The binder covers a helical stretch and its flanking loops on ATP:cob(I)alamin adenosyltransferase from Pseudomonadota, a surface that mixes aromatic, small nonpolar and charged side chains.

Target sequence: MRRTVMRRHDIFMLICSAEFAPPDDPLMSETAREGNEVMQLTSRQAQAILDGGEAKANELGLPVVVAVLDAGAHLKAFRRMDGAVLASIDIAIRKATTAALFQANSEAVWEYCKPGAPAQGLQLTNGGLATFGGGIPLRSLDGTVIGALGVSGGAVSQDIEVAQAALGAFENLIR

Starting antibody Fv: VH: DVQLQESGPGLVKPSQSLSLTCTVTGYTYTILTFFNWIRQFPGNKLEWMGYITYKGDIYYNPSLKSRISITRDTSKNQFFLQLNSVTTEDTATYYCAIYSNNKEYWGQGTLVTVSA VL: DIVLTQSPTIMSVSPGEKVTLTCSASSSVNSRDFYWYQQKPGSSPKVWIYSTSILQSGVPARFSGSGSGTSYSLTISSMEAEDAASYFCLQSEGSTRTFGGGTKLELK

Folding the sequences together gives this model.
């Protein structure tokens, strides 16, 4: 059987420019998975991300938007806290989109597209990229990006803080 | 676990070329990957020498532009520094580093002494 | 080229004291492209603060960064022994990077 996974090195080509097969054994859960299988982001995981982000935002007294996307950058889950600025709806989604497409924190893209950098203007592609903090890729235990989260509502440093807490909730759950 | 290791001659004579290799393990490259060379002189002053991106975009410190060459071989997980026409003022600890995802990964450094 | 100036070269501070390290730029630097590095003897430099004020993962909350334009600072609210190190500022305008000369922070 051919296992299809996105190879880590195939990531650099994206930008130029991502639980059971039953064996005969009835205890399929005991069968070790071989190679790199793509784990899909579950709705339970997405809700934990939203809960973790909102809990941190409440601690800061900051209403935010949290967006969760799957590996294809399609919306998986979304939460707009009461009082969040309307612009943060799209900004949170664009941060998560950026993180999914580049498989890196959204702010990391700035180095490549800032004035004078190799890909100046890249942020105008892909329907618009948010190249500032608050977008984070979601990785399975083997390092494969299976989705992304994005947070907007406060200062960029606050959005990063909320995004890191949301990531922590996801990481605790997949352990 | 990401690790970088500099390798090359520890002693180079004046007017010759300094050549170093950085070997990278445990890192998955992206379009956002910047492969850097930095040196630290006696007295602790740091100097960024240049970078090459994963796609091959190259930028050098203007003070070194006439003497420096940075290349990479992503199939071997290596990138390289060549500094031509060295003098004793090029004596320094040379570091390789990767910038990616708001993190930097540095090698431990290798001392290169330029003396007759 | 932008020149970053850190002064003094050495600063001695007693435990518990507030520390402020400064870095002056010869021309305006985008605060998004301004960094602080920490280096201990025998180790390579580490990014400590990026984008002027954002702490790298694992950096104690007693650290903060601020500034804009030509004037930037790193602050330690209460000096601890483990904070004794050399600190370098860096700017990364465009495709080039420039380090400041560094300040060695010592415990009195």
């Amino acid at each position: 059987m051919r296992r299809t996974v996105m190879r880590r090195h195939d990531i650099f080509m994206l930008i130029c420019s991502a639980e059971f097969a039953p064996p005969d054994d009835p205890l399929m859960s005991e069968t070790a998975r071989e190679g790199n299988e793509v784990m899909q982001l579950t709705s339970r995981q997405a809700q934990a991300i939203l809960d973790g982000g909102e809990a941190k935002a409440n601690e800061l007294g900051l209403p935010v938007v949290v967006a969760v996307l799957d590996a294809g950058a399609h919306l998986k889950a979304f939460r707009r806290m009461d009082g969040a600025v309307l612009a943060s709806i799209d900004i949170a989604i664009r941060k998560a989109t950026t993180a999914a497409l580049f498989q890196a924190n959204s702010e990391a893209v700035w180095e490549y597209c800032k004035p004078g950098a190799p890909a100046q203007g890249l942020q105008l592609t892909n329907g618009g990229l948010a190249t500032f903090g608050g977008g984070i890729p979601l990785r399975s235990l083997d390092g494969t990006v299976i989705g992304a989260l994005g947070v907007s509502g406060g200062a960029v440093s606050q959005d990063i803080e909320v995004a890191q807490a949301a990531l922590g909730a996801f990481e605790n759950l997949i352990r | 676990d990401v690790q970088l290791q500099e390798s090359g001659p520890g002693l180079v004579k004046p007017s010759q070329s300094l050549s170093l290799t950085c070997t990278v393990t445990g890192y998955t490259y992206t379009i956002l990957t910047f492969f850097n060379w930095i040196r630290q002189f006696p007295g602790n002053k740091l100097e960024w020498m240049g970078y090459i991106t994963y796609k091959g975009d190259i930028y050098y410190n203007p003070s070194l532009k006439s003497r420096i060459s940075i290349t990479r071989d992503t199939s071997k997980n290596q990138f390289f520094l060549q500094l031509n026409s060295v003098t004793t003022e090029d004596t320094a600890t040379y570091y390789c580093a990767i910038y990616s995802n708001n993190k930097e990964y540095w090698g431990q450094g290798t001392l290169v002494t330029v003396s007759a | 080229d932008i020149v970053l100036t850190q002064s003094p070269t050495i600063m001695s501070v007693s435990p518990g004291e507030k520390v402020t390290l400064t870095c002056s730029a010869s021309s305006s630097v985008n605060s998004r492209d301004f960094y602080w590095y920490q280096q201990k003897p025998g180790s390579s430099p580490k990014v400590w603060i990026y984008s002027t004020s954002i702490l790298q993962s694992g950096v104690p909350a007693r650290f903060s960064g601020s500034g804009s334009g030509t004037s930037y600072s790193l602050t330690i609210s209460s000096m601890e022994a483990e904070d004794a190190a050399s600190y370098f500022c860096l700017q990364s305008e465009g495709s080039t990077r420039t380090f400041g000369g560094g300040t060695k922070l010592e415990l009195k």

Binder residues are marked HC (heavy chain) or LC (light chain), and unmarked residues belong to the target. Numbering is sequential along each chain. All structures and effects on binding are computational judgments from a predicted interface, not measurements.

At the start, HC Ile31, HC Leu32 and HC Phe34 cover a patch around Phe102 and Tyr112. The third HC binding loop reaches from Ala104 to Glu111, while the first LC loop meets Trp110 and Lys114. Each trial is compared with the parent, the best design so far.

## Trial 1: HC position 54

HC p.Tyr54Phe leaves predicted binding about the same and is not kept. Neither ring makes a steady target contact, so removing the hydroxyl appears to cost nothing.

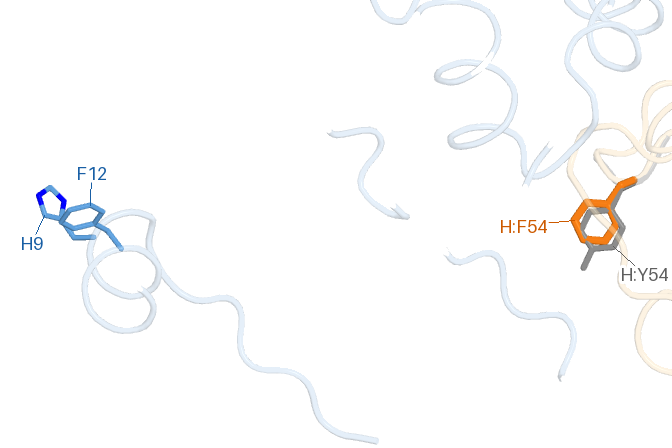
HC p.Tyr54Phe with His9 and Phe12, showing the old side chain in gray, the new one in orange and target residues in blue. The close-ups each come from a single predicted structure, whose polar contacts are dashed; the description keeps to bonds found in a majority of the models.

## Trial 2: HC position 29

HC p.Tyr29Gly ranks level with the parent, which stays. Neither residue engages the target consistently. Contacts shuffle elsewhere, with HC Thr53 replacing HC Ile31 against Tyr112, for example, but bring no net benefit.

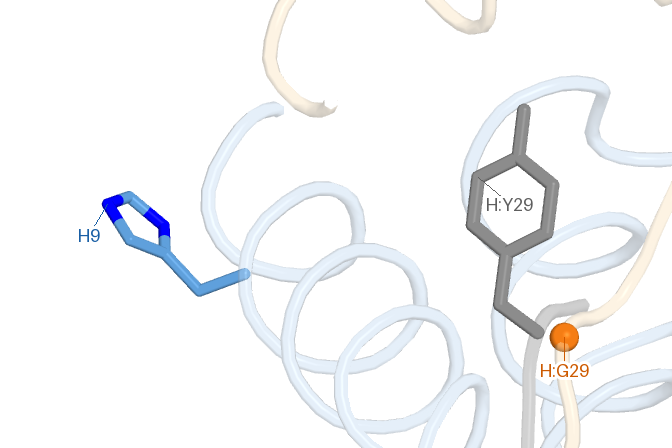
HC p.Tyr29Gly, shown with target His9.

## Trial 3: LC position 50

LC p.Tyr50Arg is predicted to boost binding and is carried forward. At this framework position, tyrosine lies against Glu107 and hydrogen-bonds to it. Arginine keeps the packing and forms a salt bridge, probably a better match for the carboxylate. Elsewhere, HC Tyr51 meets Pro118 and HC Thr53 meets Tyr112, while LC Tyr35 loses its hydrogen bond to Glu111.

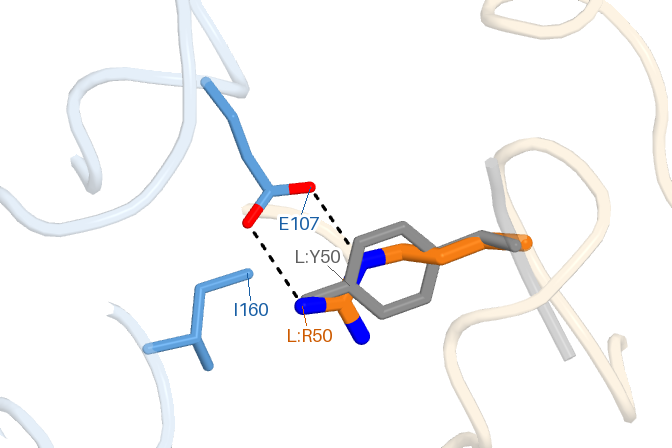
LC p.Tyr50Arg, shown with target Glu107 and Ile160.

## Trial 4: LC position 50

The predicted effect of LC p.Arg50His is negative, so arginine stays. Both the salt bridge and the packing with Glu107 disappear, and HC Asn101 no longer rests against Asn105. Histidine is shorter and mostly uncharged at neutral pH, so it likely lacks both the reach and the charge to engage Glu107.

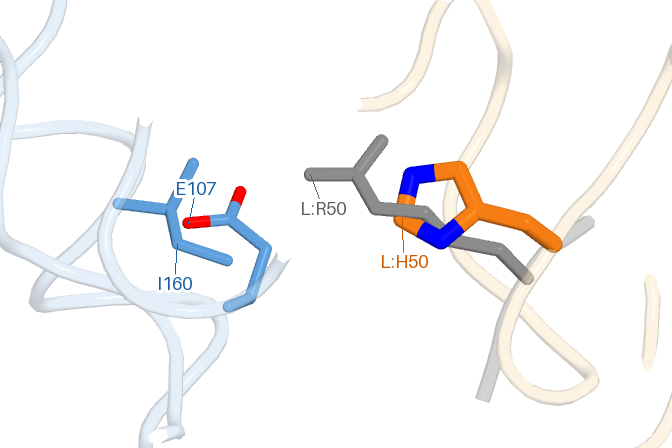
LC p.Arg50His, shown with target Glu107 and Ile160.

## Trial 5: HC position 99

HC p.Tyr99Arg ranks higher, giving a new parent. Tyrosine in this third-loop position only leans on Glu111, whereas arginine adds a salt bridge. Pairing a second glutamate on the target helix plausibly outweighs the accompanying loss of packing between HC Tyr51 and Pro118.

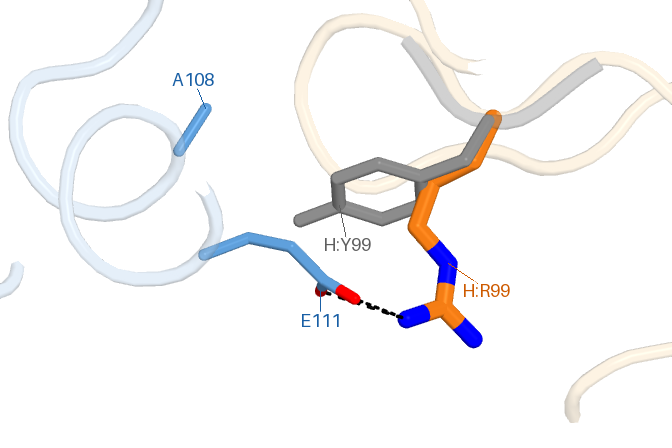
HC p.Tyr99Arg, shown with target Ala108 and Glu111.

## Trial 6: LC position 51

With LC p.Ser51Arg, the predicted effect is neutral and the parent stands. Serine only grazes Glu107. Arginine forms salt bridges with Glu107 and Glu111 and hydrogen-bonds to the Glu107 backbone, while HC Asn102 also gains a hydrogen bond to Glu107. Both glutamates already have arginine partners, so another may do little more than repay the cost of shedding its water.

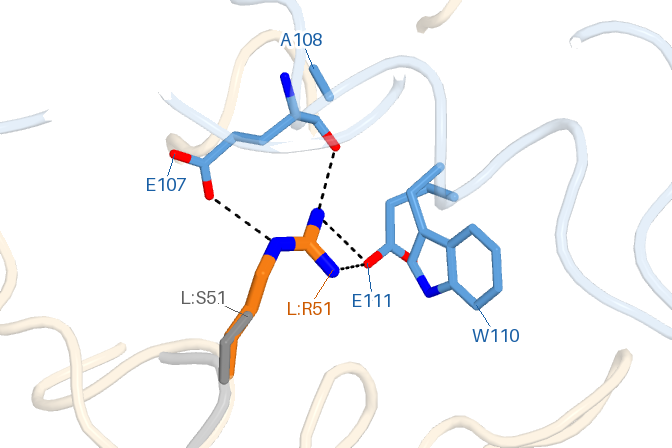
LC p.Ser51Arg, shown with target Glu107, Ala108, Trp110 and Glu111.

## Trial 7: LC position 94

LC p.Gly94Arg makes no appreciable difference to the ranking and is dropped. Both residues merely skim the target loop around Lys114 to Gly116. LC Ile54 gains packing with Ile160 and LC Ser95 a hydrogen bond to the Gly116 backbone, but the arginine itself finds no firm partner.

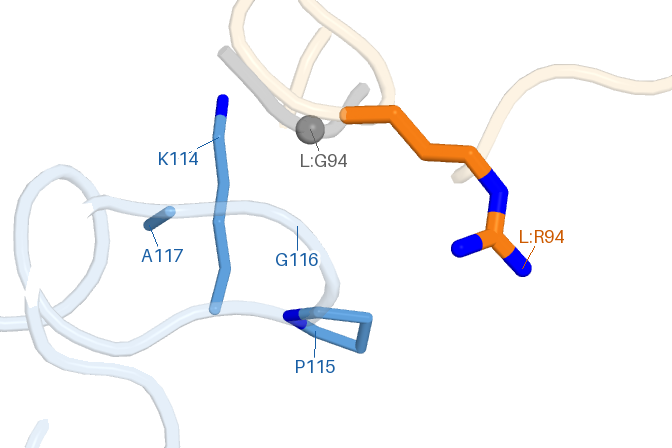
LC p.Gly94Arg, shown with target Lys114, Pro115, Gly116 and Ala117.

## Trial 8: HC position 101

HC p.Asn101Tyr is predicted to diminish binding sharply and is rejected. Asparagine fits against Ala104 and Asn105 and hydrogen-bonds to the Asn105 backbone. Tyrosine loses that bond and lies against Ala104 and Ala108. The binder shifts, and HC Asn102 loses its packing with Glu107 and Ala108, suggesting that the ring is too bulky for this site.

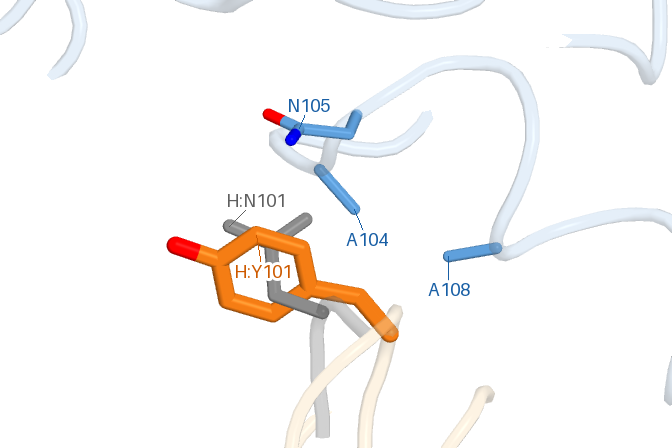
HC p.Asn101Tyr, shown with target Ala104, Asn105 and Ala108.

## Trial 9: HC position 51

Predicted binding holds steady with HC p.Tyr51Phe, and the parent is retained. Tyrosine only brushes Pro118, and phenylalanine has no lasting contact, so the hydroxyl seems to matter little. LC Ser95 again picks up a hydrogen bond to the Gly116 backbone without evident benefit.

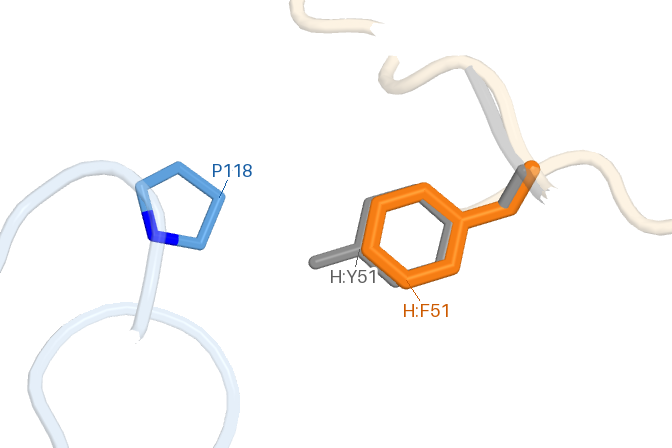
HC p.Tyr51Phe, shown with target Pro118.

## Trial 10: HC positions 34, 55 and 101

HC p.Phe34Leu/p.Lys55Met/p.Asn101Ala ranks far lower and is discarded. In the parent, HC Phe34 presses against Glu111 and Tyr112, HC Lys55 just reaches Tyr112, and HC Asn101 bonds to the Asn105 backbone. The variant cannot be placed reliably on the target, so its contacts are unknown. Losing aromatic packing and the backbone bond could explain the drop, but no single mutation can be blamed.

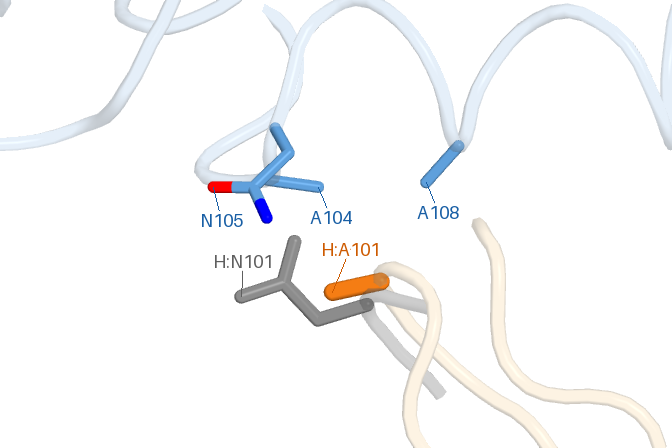
HC p.Asn101Ala with target Ala104, Asn105 and Ala108, the variant overlaid on the parent's pose.

## Trial 11: LC positions 32, 33 and 51

For LC p.Arg32Val/p.Asp33Phe/p.Ser51Ile, the predicted effect is strongly negative, and the parent stays. LC Arg32 had rested on Trp110 and hydrogen-bonded to the Thr131 backbone. LC Asp33 had a hydrogen bond to Trp110 and a salt bridge with Lys114, while LC Ser51 hardly met Glu107. No dependable arrangement of the complex emerges for the variant. Its nonpolar side chains cannot supply those polar bonds, a likely cause, though the individual effects are not separated.

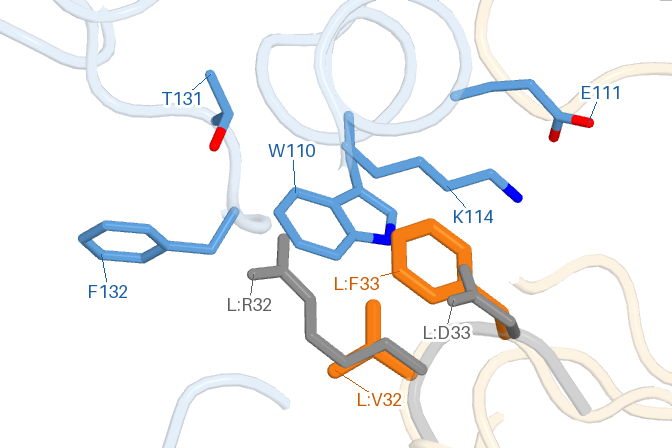
LC p.Arg32Val/p.Asp33Phe with target Trp110, Glu111, Lys114, Thr131 and Phe132, the variant overlaid on the parent's pose.

## Trial 12: HC positions 100 and 102, LC position 95

HC p.Ser100Gly/p.Asn102Leu together with LC p.Ser95Ala is predicted to boost binding, and all three mutations enter the parent. HC Leu102 trades asparagine's hydrogen bond to Asn105 for packing against it, while still covering Glu107 and Ala108. HC position 100 has no steady contact before or after, LC position 95 still only grazes Gly116, and HC Thr53 loses its packing with Tyr112. Leucine may suit the nonpolar surface around Ala108, or glycine may ease the loop's shape, but the gain can be credited only to the set.

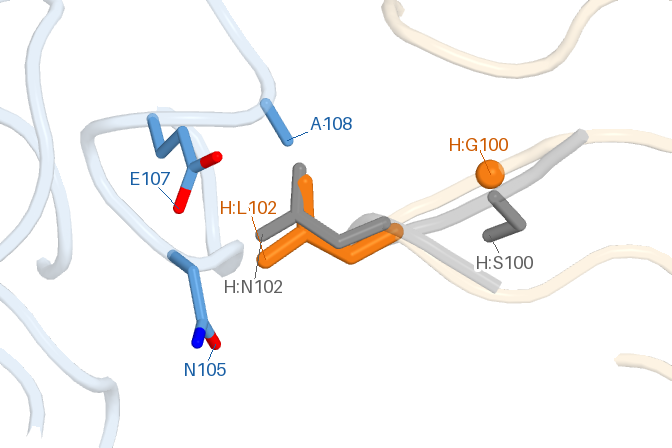
HC p.Ser100Gly/p.Asn102Leu, shown with target Asn105, Glu107 and Ala108.

## Trial 13: LC position 32

LC p.Arg32Leu ranks lower and is not adopted. Leucine preserves the packing with Trp110 but loses the hydrogen bond to the Thr131 backbone. This suggests that arginine's polar tip contributes something nonpolar contact alone cannot replace.

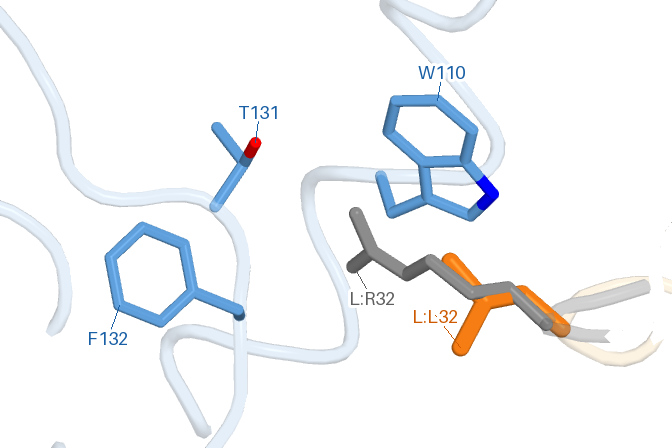
LC p.Arg32Leu, shown with target Trp110, Thr131 and Phe132.

## Trial 14: LC position 51

On the current parent, LC p.Ser51Arg again has a neutral predicted effect and is left out. In place of serine's faint contact, arginine bridges to Glu107 and Glu111 and bonds to the Glu107 backbone, while LC Asp33 loses its packing with Lys114. The extra charge may again be redundant.

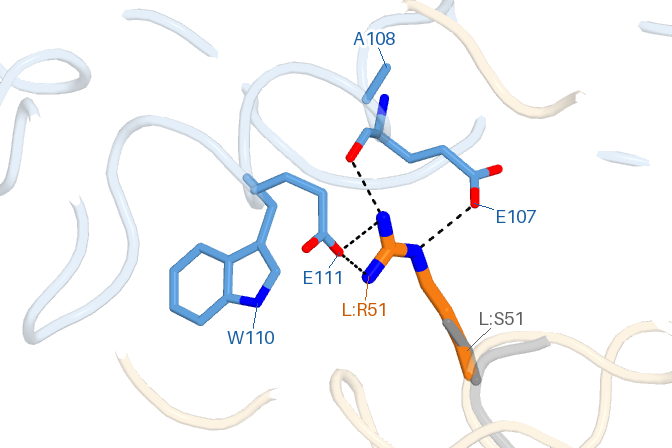
LC p.Ser51Arg, shown with target Glu107, Ala108, Trp110 and Glu111.

## Trial 15: LC position 31

LC p.Ser31Asp ranks alongside the parent and does not replace it. Neither side chain holds a target contact, so the added negative charge probably lies too far away to matter.

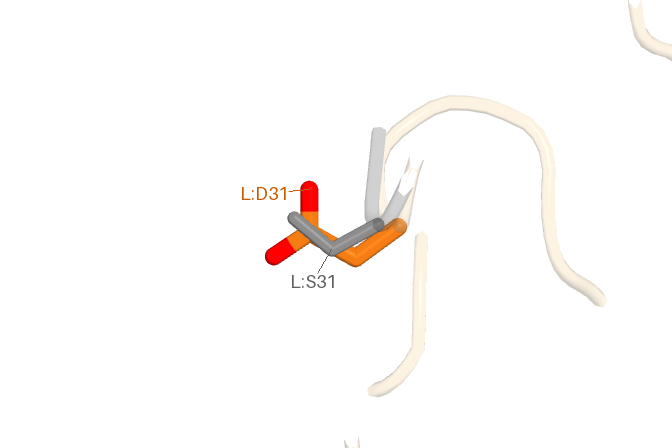
LC p.Ser31Asp, with no target residue near enough to be drawn.

## Trial 16: LC position 94

Repeating LC p.Gly94Arg leaves predicted binding essentially unchanged, so glycine remains. Either residue makes only glancing contact with Lys114, Pro115 and Gly116, a stretch that offers arginine no acidic partner.

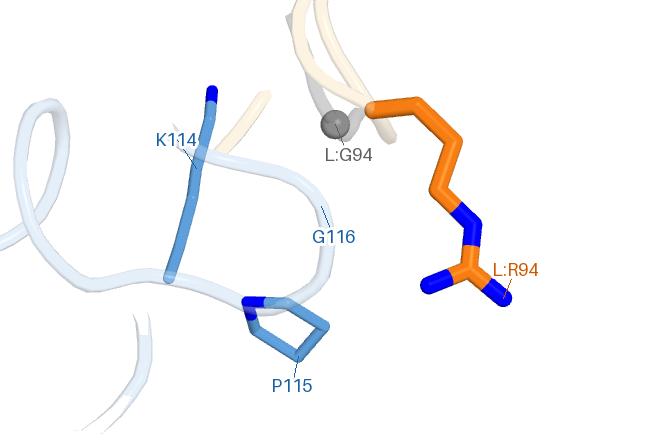
LC p.Gly94Arg, shown with target Lys114, Pro115 and Gly116.

## The resulting design

The best design comes from trial 12 and ranks far higher than the start, with a confidently predicted interface. It carries HC p.Tyr99Arg/p.Ser100Gly/p.Asn102Leu and LC p.Tyr50Arg/p.Ser95Ala.

Final sequence: VH: DVQLQESGPGLVKPSQSLSLTCTVTGYTYTILTFFNWIRQFPGNKLEWMGYITYKGDIYYNPSLKSRISITRDTSKNQFFLQLNSVTTEDTATYYCAIRGNLKEYWGQGTLVTVSA VL: DIVLTQSPTIMSVSPGEKVTLTCSASSSVNSRDFYWYQQKPGSSPKVWIRSTSILQSGVPARFSGSGSGTSYSLTISSMEAEDAASYFCLQSEGATRTFGGGTKLELK

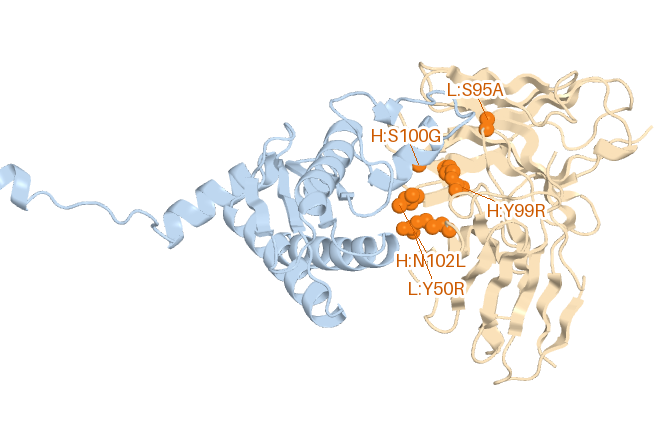
The whole final complex, with the target in pale blue, the binder in pale orange and side chains that differ from the start as orange spheres.

## What this target wants

The predictions favor long, positive side chains facing the helix's two glutamates: LC Arg50 for Glu107 and HC Arg99 for Glu111, which also pairs with LC Arg97 in the final model. They also favor keeping the backbone hydrogen bonds from compact HC Asn101 to Asn105 and from LC Arg32 to Thr131.

HC Leu102 against Ala108, HC Phe34 against Tyr112 and acidic LC Asp33 beside Lys114 belong to the favored design, though they are tested only in combinations. Nonpolar HC Ile31 and HC Leu32 cover Phe102 and Tyr112 in the model but are never varied.

The predictions argue against histidine at LC 50, a bulky ring at HC 101 and nonpolar replacement of LC Arg32. They show no benefit from a further arginine at LC 51 once both glutamates are paired, or from the single mutations tried at the fringe of the interface.